The target is an alkylhydroperoxidase AhpD family core domain protein.

Target sequence: MEIKNPMEVFQNEAPEVAAAFNNLIGALSSTGGLDARTQQLIYIGMKASQGDAGAVIAHTPMAKQAGATREELKDTILLTLTVSGIKGVVTCLQGALSAYDNC

Starting nanobody (both chains are numbered sequentially): QVQLQESGGGSVQAGGSLTLSCAASGYTKSINAMGWFRQAPGKENEGVAAIRFFNGKTTYADSVKGRFTISRDNAKDTVYLRMNSLKPEDTAIYYCASLFIMIGGALQPLYWGQGTQVTVSS

All structures here are computed, and each effect on binding is a judgement from the modelled interface rather than a measurement.

## Mutant 1

F100Y/G105F is predicted to weaken binding. In the parent, here the starting nanobody, CDR3 residue Phe100 rests against target Met7, Asn22 and Ile25, while the Gly105 backbone hydrogen-bonds to target Ser29. The mutant has no reliable pose. Either the added hydroxyl or a ring in place of glycine could be responsible.

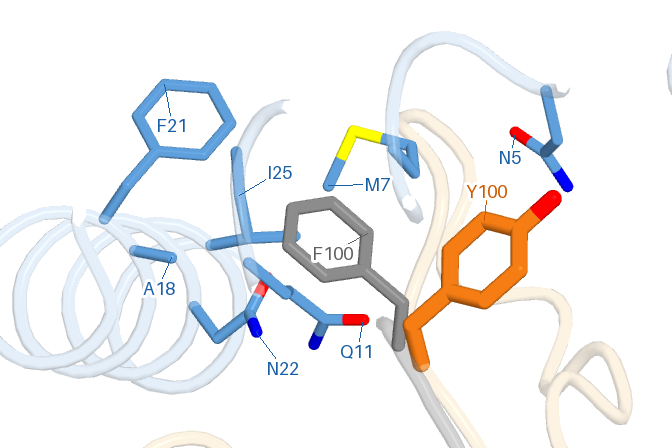
F100Y near target Met7, Asn22 and Ile25, with the old side chain in gray, the new one in orange and target residues in blue. Dashes in these pictures mark polar contacts in a single prediction; some don't hold up in repeat predictions, and the text doesn't count them.

## Mutant 2

F54L/F100Q is predicted to be neutral. In CDR2, Phe54 lies on target Gly26 and Ala27, whereas leucine only grazes Asn23. Gln100 keeps target Met7 but gives up Asn22 and Ile25. The thinner contacts do not explain the unchanged outcome, although the swaps might offset each other.

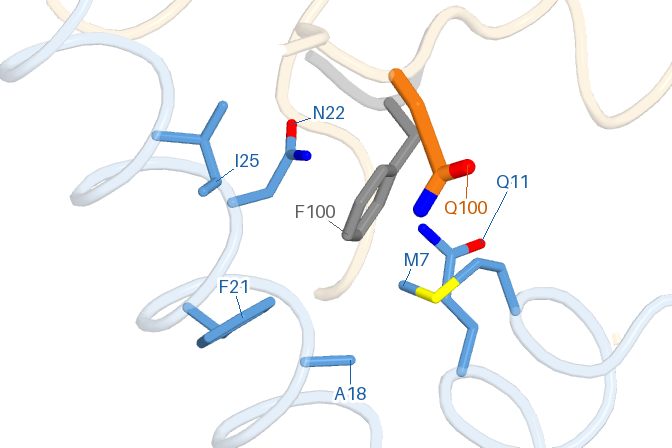
F100Q near target Met7, Asn22 and Ile25.

## Mutant 3

G104N is predicted to be deleterious. The parent's Gly104, in CDR3, makes a backbone hydrogen bond to target Gln39, and with asparagine no dependable pose emerges. This single swap suggests that the loop needs glycine's small size or backbone freedom.

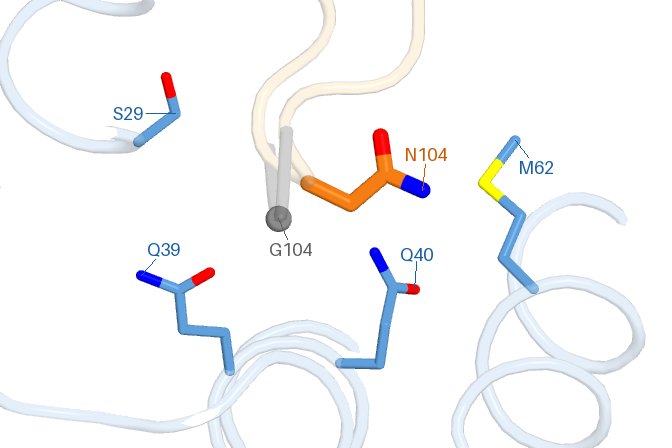
G104N near target Ser29, Gln39 and Gln40.

## Mutant 4

With F54Y/I101W, binding is predicted to weaken. The parent's Phe54 touches target Gly26 and Ala27, and Ile101 in CDR3 lies against Asn22 and Gly26, its backbone bonded to Asn22. Both swaps add bulk beside the same target helix, which may crowd it, but the mutant's placement is too uncertain to tell.

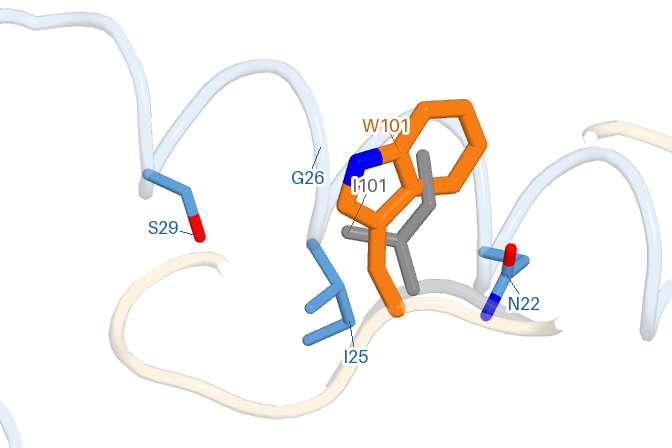
I101W near target Asn22, Ile25 and Gly26.

## Mutant 5

Y27F is predicted to leave binding essentially unchanged. This CDR1 ring still sits on target Pro15 and Glu16, but loses its hydrogen bond to Glu16. The hydroxyl therefore appears dispensable.

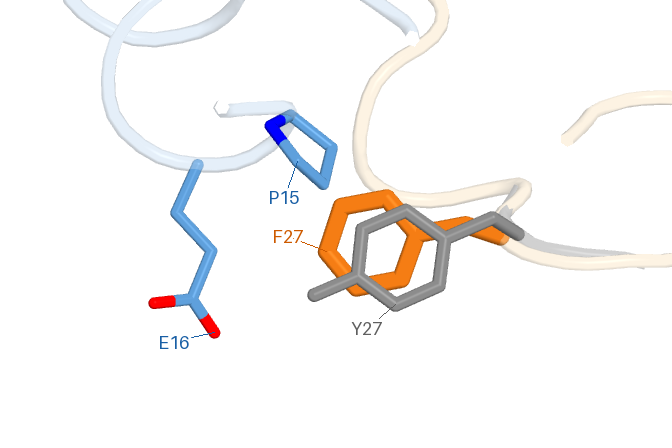
Y27F beside target Pro15 and Glu16.

## Mutant 6

S30A/F100W is predicted to strengthen binding. In CDR1, Ala30 loses serine's side-chain hydrogen bond to target Gln11 but keeps the backbone bond and the contact with Pro15. Trp100 retains target Met7, Asn22 and Ile25 and also reaches Phe10, Gln11, Ala18 and Phe21. The larger ring plausibly fills this mostly nonpolar patch better, although the swaps are not tested separately. Both are carried into the new parent.

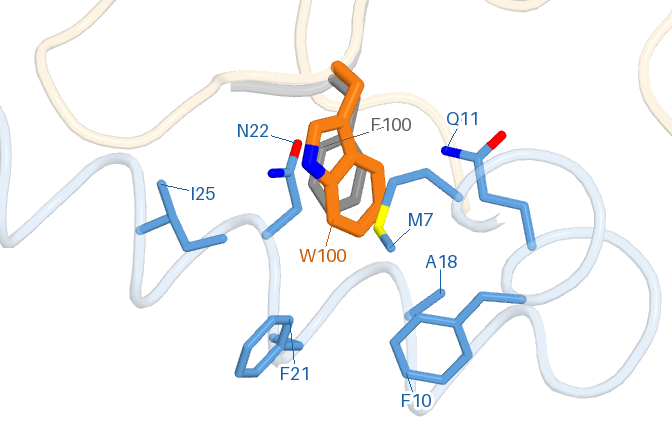
F100W among target Met7, Phe10, Ala18, Phe21 and Asn22.

## Mutant 7

For I103M/G104N, the prediction is weaker binding. Met103, in CDR3, touches target Ile25 and Tyr43 as isoleucine does, but loses the backbone bond to Gln40. Asn104 trades the backbone bond to target Gln39 for packing on Gln40 and Met62, while binder Met102 and Ala106 leave Met62. Asparagine may be displacing the loop, in keeping with its effect alone.

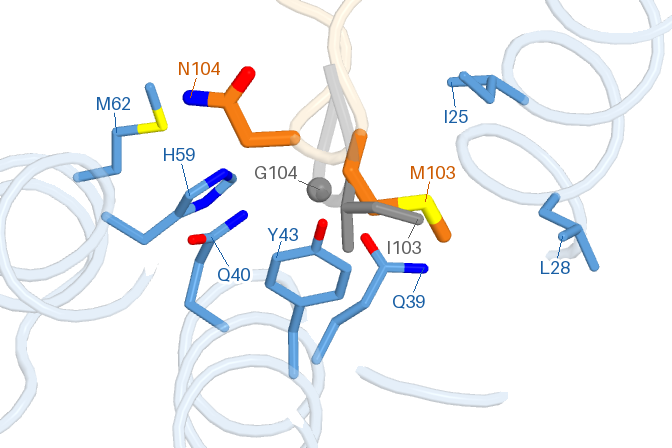
I103M/G104N near target Ile25, Gln39, Gln40, Tyr43 and Met62.

## Mutant 8

Y27W/I103L has no clear predicted effect on binding. Trp27 rests on target Pro15 just as tyrosine does. Leu103 preserves the backbone bond to target Gln40 and the contact with Tyr43, although both it and binder Trp100 lose Ile25. Some loss of packing on that residue seems tolerable.

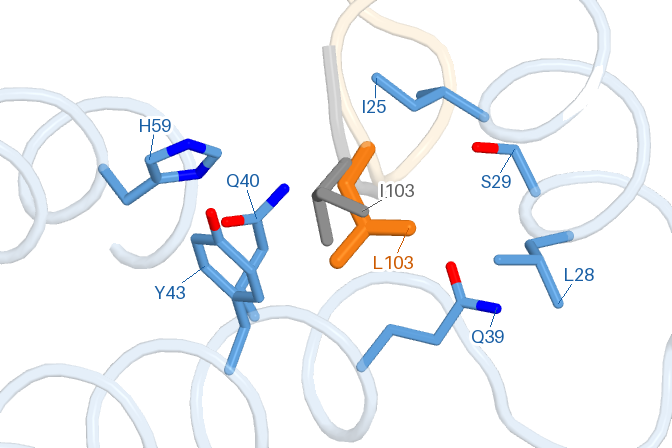
I103L near target Ile25, Gln40 and Tyr43.

## Mutant 9

I101V/L110R is predicted to weaken binding sharply. In the parent's CDR3, Ile101 covers target Gly26 and bonds through its backbone to Asn22, while Leu110 lies against Met7 and Gln11. No credible pose is found for the mutant. Shortening one nonpolar side chain or replacing the other with a charged one could each cost packing.

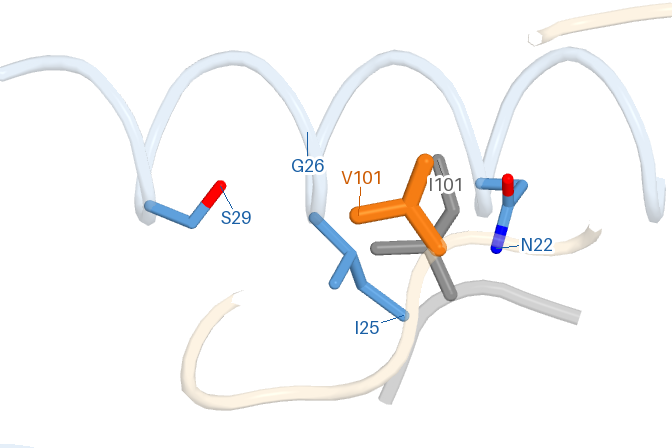
I101V near target Asn22, Ile25 and Gly26.

## Mutant 10

G105A/L110H is predicted to be strongly deleterious. The swaps add a methyl group where the binder backbone bonds to target Ser29, and put a polar ring where leucine meets target Met7 and Gln11. Without a trustworthy pose, a strained loop cannot be distinguished from a poor fit at position 110.

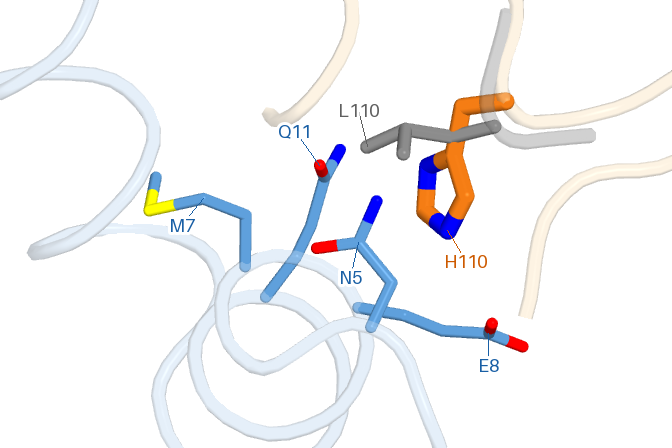
L110H near target Met7, Glu8 and Gln11.

## Mutant 11

W100M/I101V brings a large predicted loss of binding. Methionine replaces the ring that spans target Met7, Phe10, Ala18, Phe21 and their neighbours, and valine shortens the side chain over target Gly26. The mutant cannot be placed with confidence. Reduced nonpolar coverage is a plausible cause, but I101V also appears in mutant 9, so tryptophan's share is unclear.

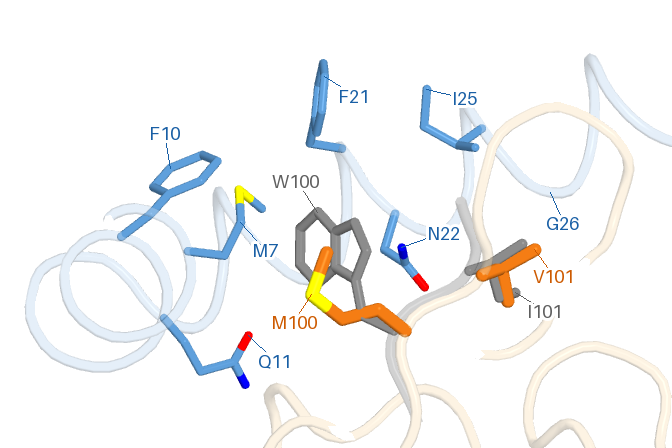
W100M/I101V near target Met7, Phe10, Phe21, Asn22 and Gly26.

## Mutant 12

A30L/L110F is predicted to weaken binding greatly. The parent's Ala30 sits against target Pro15 with its backbone bonded to Gln11, and Leu110 touches Gln11 and Met7. Both replacements are nonpolar but larger, and no convincing pose results. Crowding around target Gln11 is one possible reason.

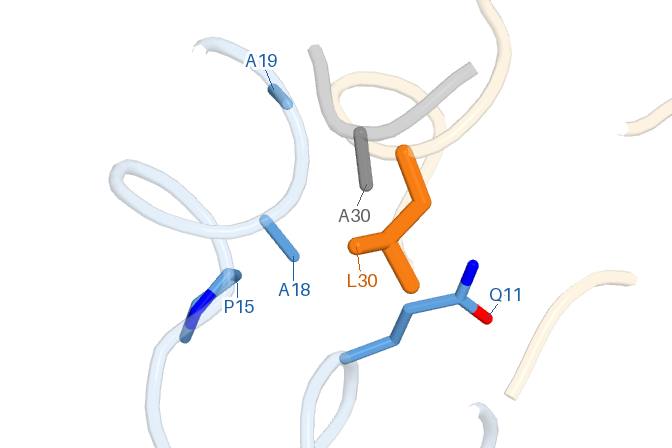
A30L near target Gln11, Pro15 and Ala18.

## Mutant 13

Y27R/R52M is predicted to be neutral. Arg27 exchanges tyrosine's packing on target Pro15 for a hydrogen bond to the Asn12 backbone. In CDR2, Arg52 only brushes target Ser29, and methionine likewise skims Ser30. Both positions appear permissive in this parent.

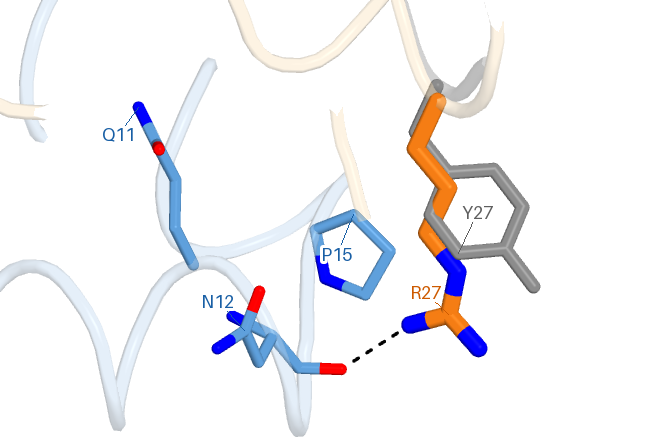
Y27R near target Gln11, Asn12 and Pro15.

## Mutant 14

Predicted binding falls with L110D/Y111G. Asp110 hydrogen-bonds to target Gln11 but abandons leucine's packing there and on Met7. Gly111, at the end of CDR3, loses tyrosine's contact with target Glu8 and its bond to Asn12. Binder Ala30 also loses its bond to Gln11, and Trp100 leaves target Phe10. The new polar contact apparently cannot offset these losses.

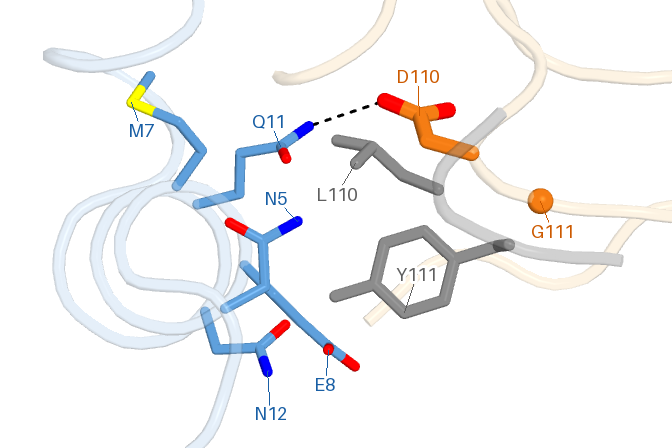
L110D/Y111G near target Met7, Glu8, Gln11 and Asn12.

## Mutant 15

M102Y/I103Q is predicted to be beneficial. In CDR3, Met102 touches only target Met62, whereas tyrosine also reaches Met7 and His59. Gln103 keeps isoleucine's packing on target Ile25 and Tyr43 and its backbone bond to Gln40, and adds contact with His59 and a hydrogen bond to Tyr43. Glutamine plausibly suits this mixed site by offering a nonpolar stem and a polar tip.

The gain comes even though binder Trp100 leaves target Phe21 and Ile25, and binder Gly104 loses its bond to Gln39. Neither swap can be credited alone, and both join the parent.

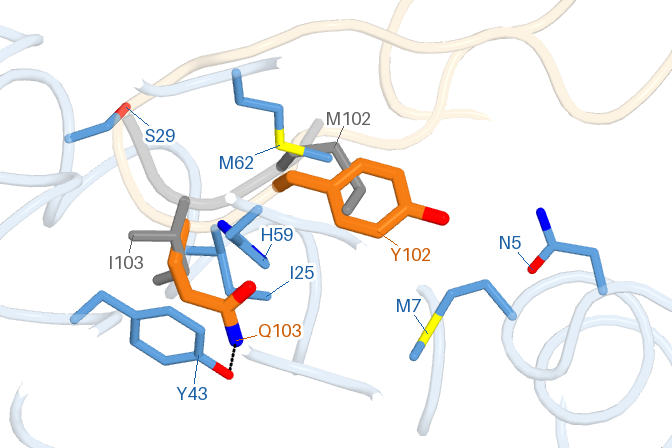
M102Y/I103Q near target Met7, Ile25, Tyr43, His59 and Met62.

## Mutant 16

R52F/Y111V is predicted to make little difference to binding. The parent's Arg52 now hydrogen-bonds to target Ser29, and Tyr111 engages Glu8 and Asn12; neither replacement holds a steady contact. Binder Gln103 also loses its bond to target Tyr43, while binder Asn32 gains one to the Ala19 backbone. The contacts do not readily explain the tolerance, but it suggests that losing Tyr111 is not the main problem in mutant 14.

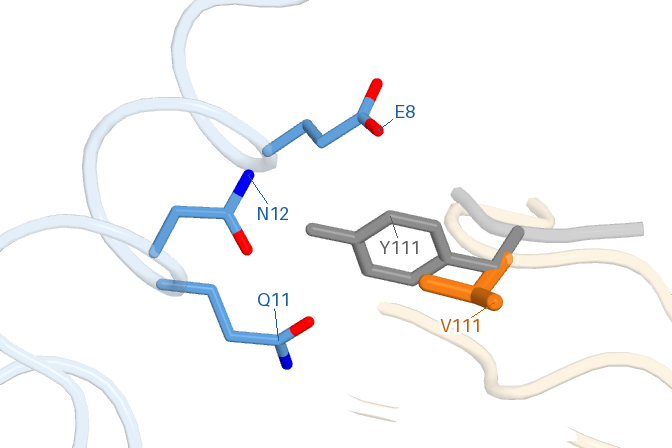
Y111V near target Glu8, Gln11 and Asn12.

## Mutant 17

W100F/Q103I, which restores two starting residues, is predicted to weaken binding substantially. Phe100 keeps target Met7 and Asn22 but no longer reaches Phe10 or Ala18. Ile103 picks up target Gln39 but loses His59 and the hydrogen bond to Tyr43. New backbone bonds from binder Gly104 to target Ser29 and Gln39 do not appear to compensate. The result supports Trp100 and Gln103 as a pair without separating their contributions.

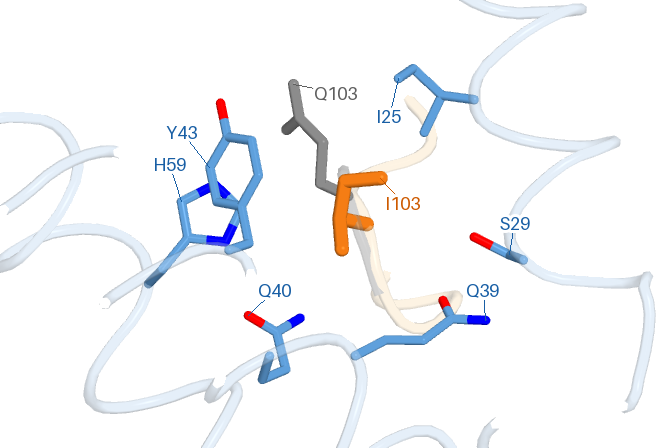
Q103I near target Ile25, Gln39, Tyr43 and His59.

## Mutant 18

F54A is predicted to strengthen binding. The parent's Phe54 lies on target Ala27, whereas alanine makes only glancing contact with Asn23. Nearby, binder Arg52 gains hydrogen bonds to target Ser30 and the Gly26 backbone. Removing the ring probably lets the arginine settle against this helix, a benefit the paired leucine and tyrosine mutants do not show. The swap is carried forward.

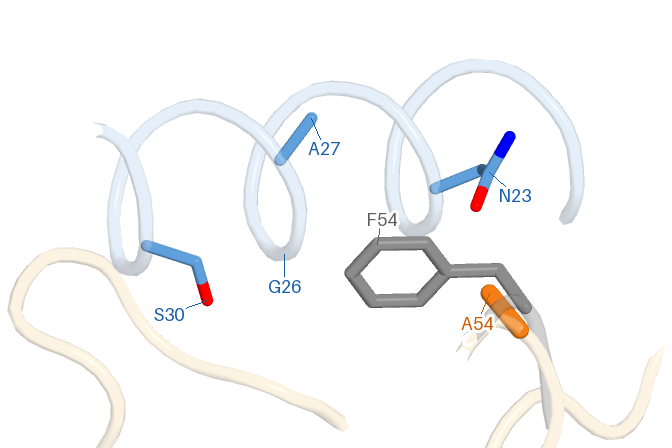
F54A near target Asn23, Gly26, Ala27 and Ser30.

## Mutant 19

G104S is predicted to be deleterious. The parent's Gly104 only skims target Ser29, Ala36, Gln39 and Gln40. Serine packs against Ala36 and Gln40, hydrogen-bonds to Gln40 and makes a backbone bond to Gln39. However, binder Arg52 loses its bond to target Ser30, and binder Gln103 its bond to Tyr43. As with asparagine, a side chain here seems to disturb the wider fit despite adding local contacts.

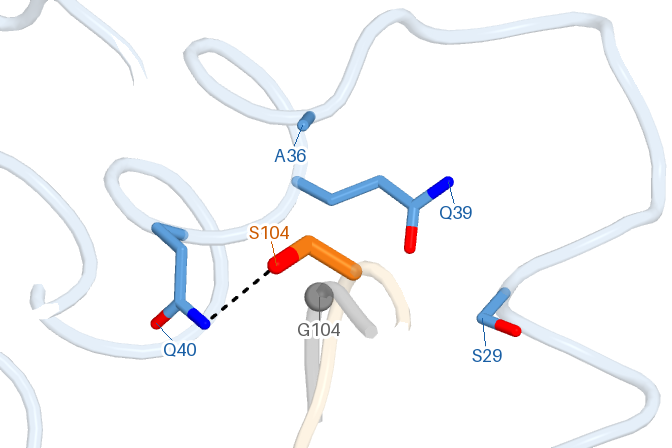
G104S near target Ser29, Ala36, Gln39 and Gln40.

## Final design and target preferences

The best design overall is mutant 18, which carries S30A/F54A/F100W/M102Y/I103Q. It is predicted to bind far more strongly than the starting nanobody, and its modelled interface is of moderate confidence.

Final sequence: QVQLQESGGGSVQAGGSLTLSCAASGYTKAINAMGWFRQAPGKENEGVAAIRFANGKTTYADSVKGRFTISRDNAKDTVYLRMNSLKPEDTAIYYCASLWIYQGGALQPLYWGQGTQVTVSS

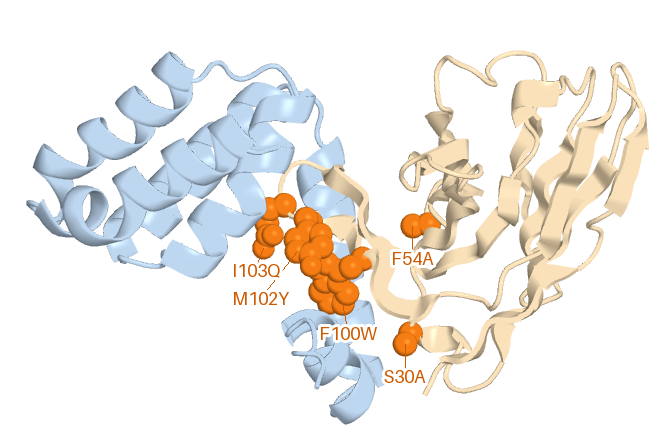
The final complex, with the target in pale blue, the binder in pale orange and side chains changed from the start as orange spheres.

The predictions favor an interface carried by CDR3 on the target's helices. At binder position 100 they favor a large aromatic, tryptophan, against target Met7, Phe10, Ala18 and Asn22. Next come nonpolar Ile101 over target Asn22 and Gly26, and aromatic Tyr102 across Met7, His59 and Met62. Position 103 suits glutamine, which packs on target Ile25 and hydrogen-bonds to Tyr43 and His59, with its backbone bonded to Gln40. Most of these preferences rest on paired swaps.

Outside CDR3, the predictions favor small residues: alanine at binder position 30 beside target Gln11 and Pro15, and at position 54, where it appears to make room for Arg52 to bond with target Gly26, Ser29 and Ser30. Binder positions 27 and 111 accept some variation, as does 52 while Phe54 is present.

The clearest thing to avoid is a side chain at binder position 104, where asparagine and serine are each predicted to weaken binding. Binder Ile101, Gly105 and Leu110, the last lying against target Met7, are also best retained. Every mutant that alters them is predicted to be deleterious, although always in company with another swap.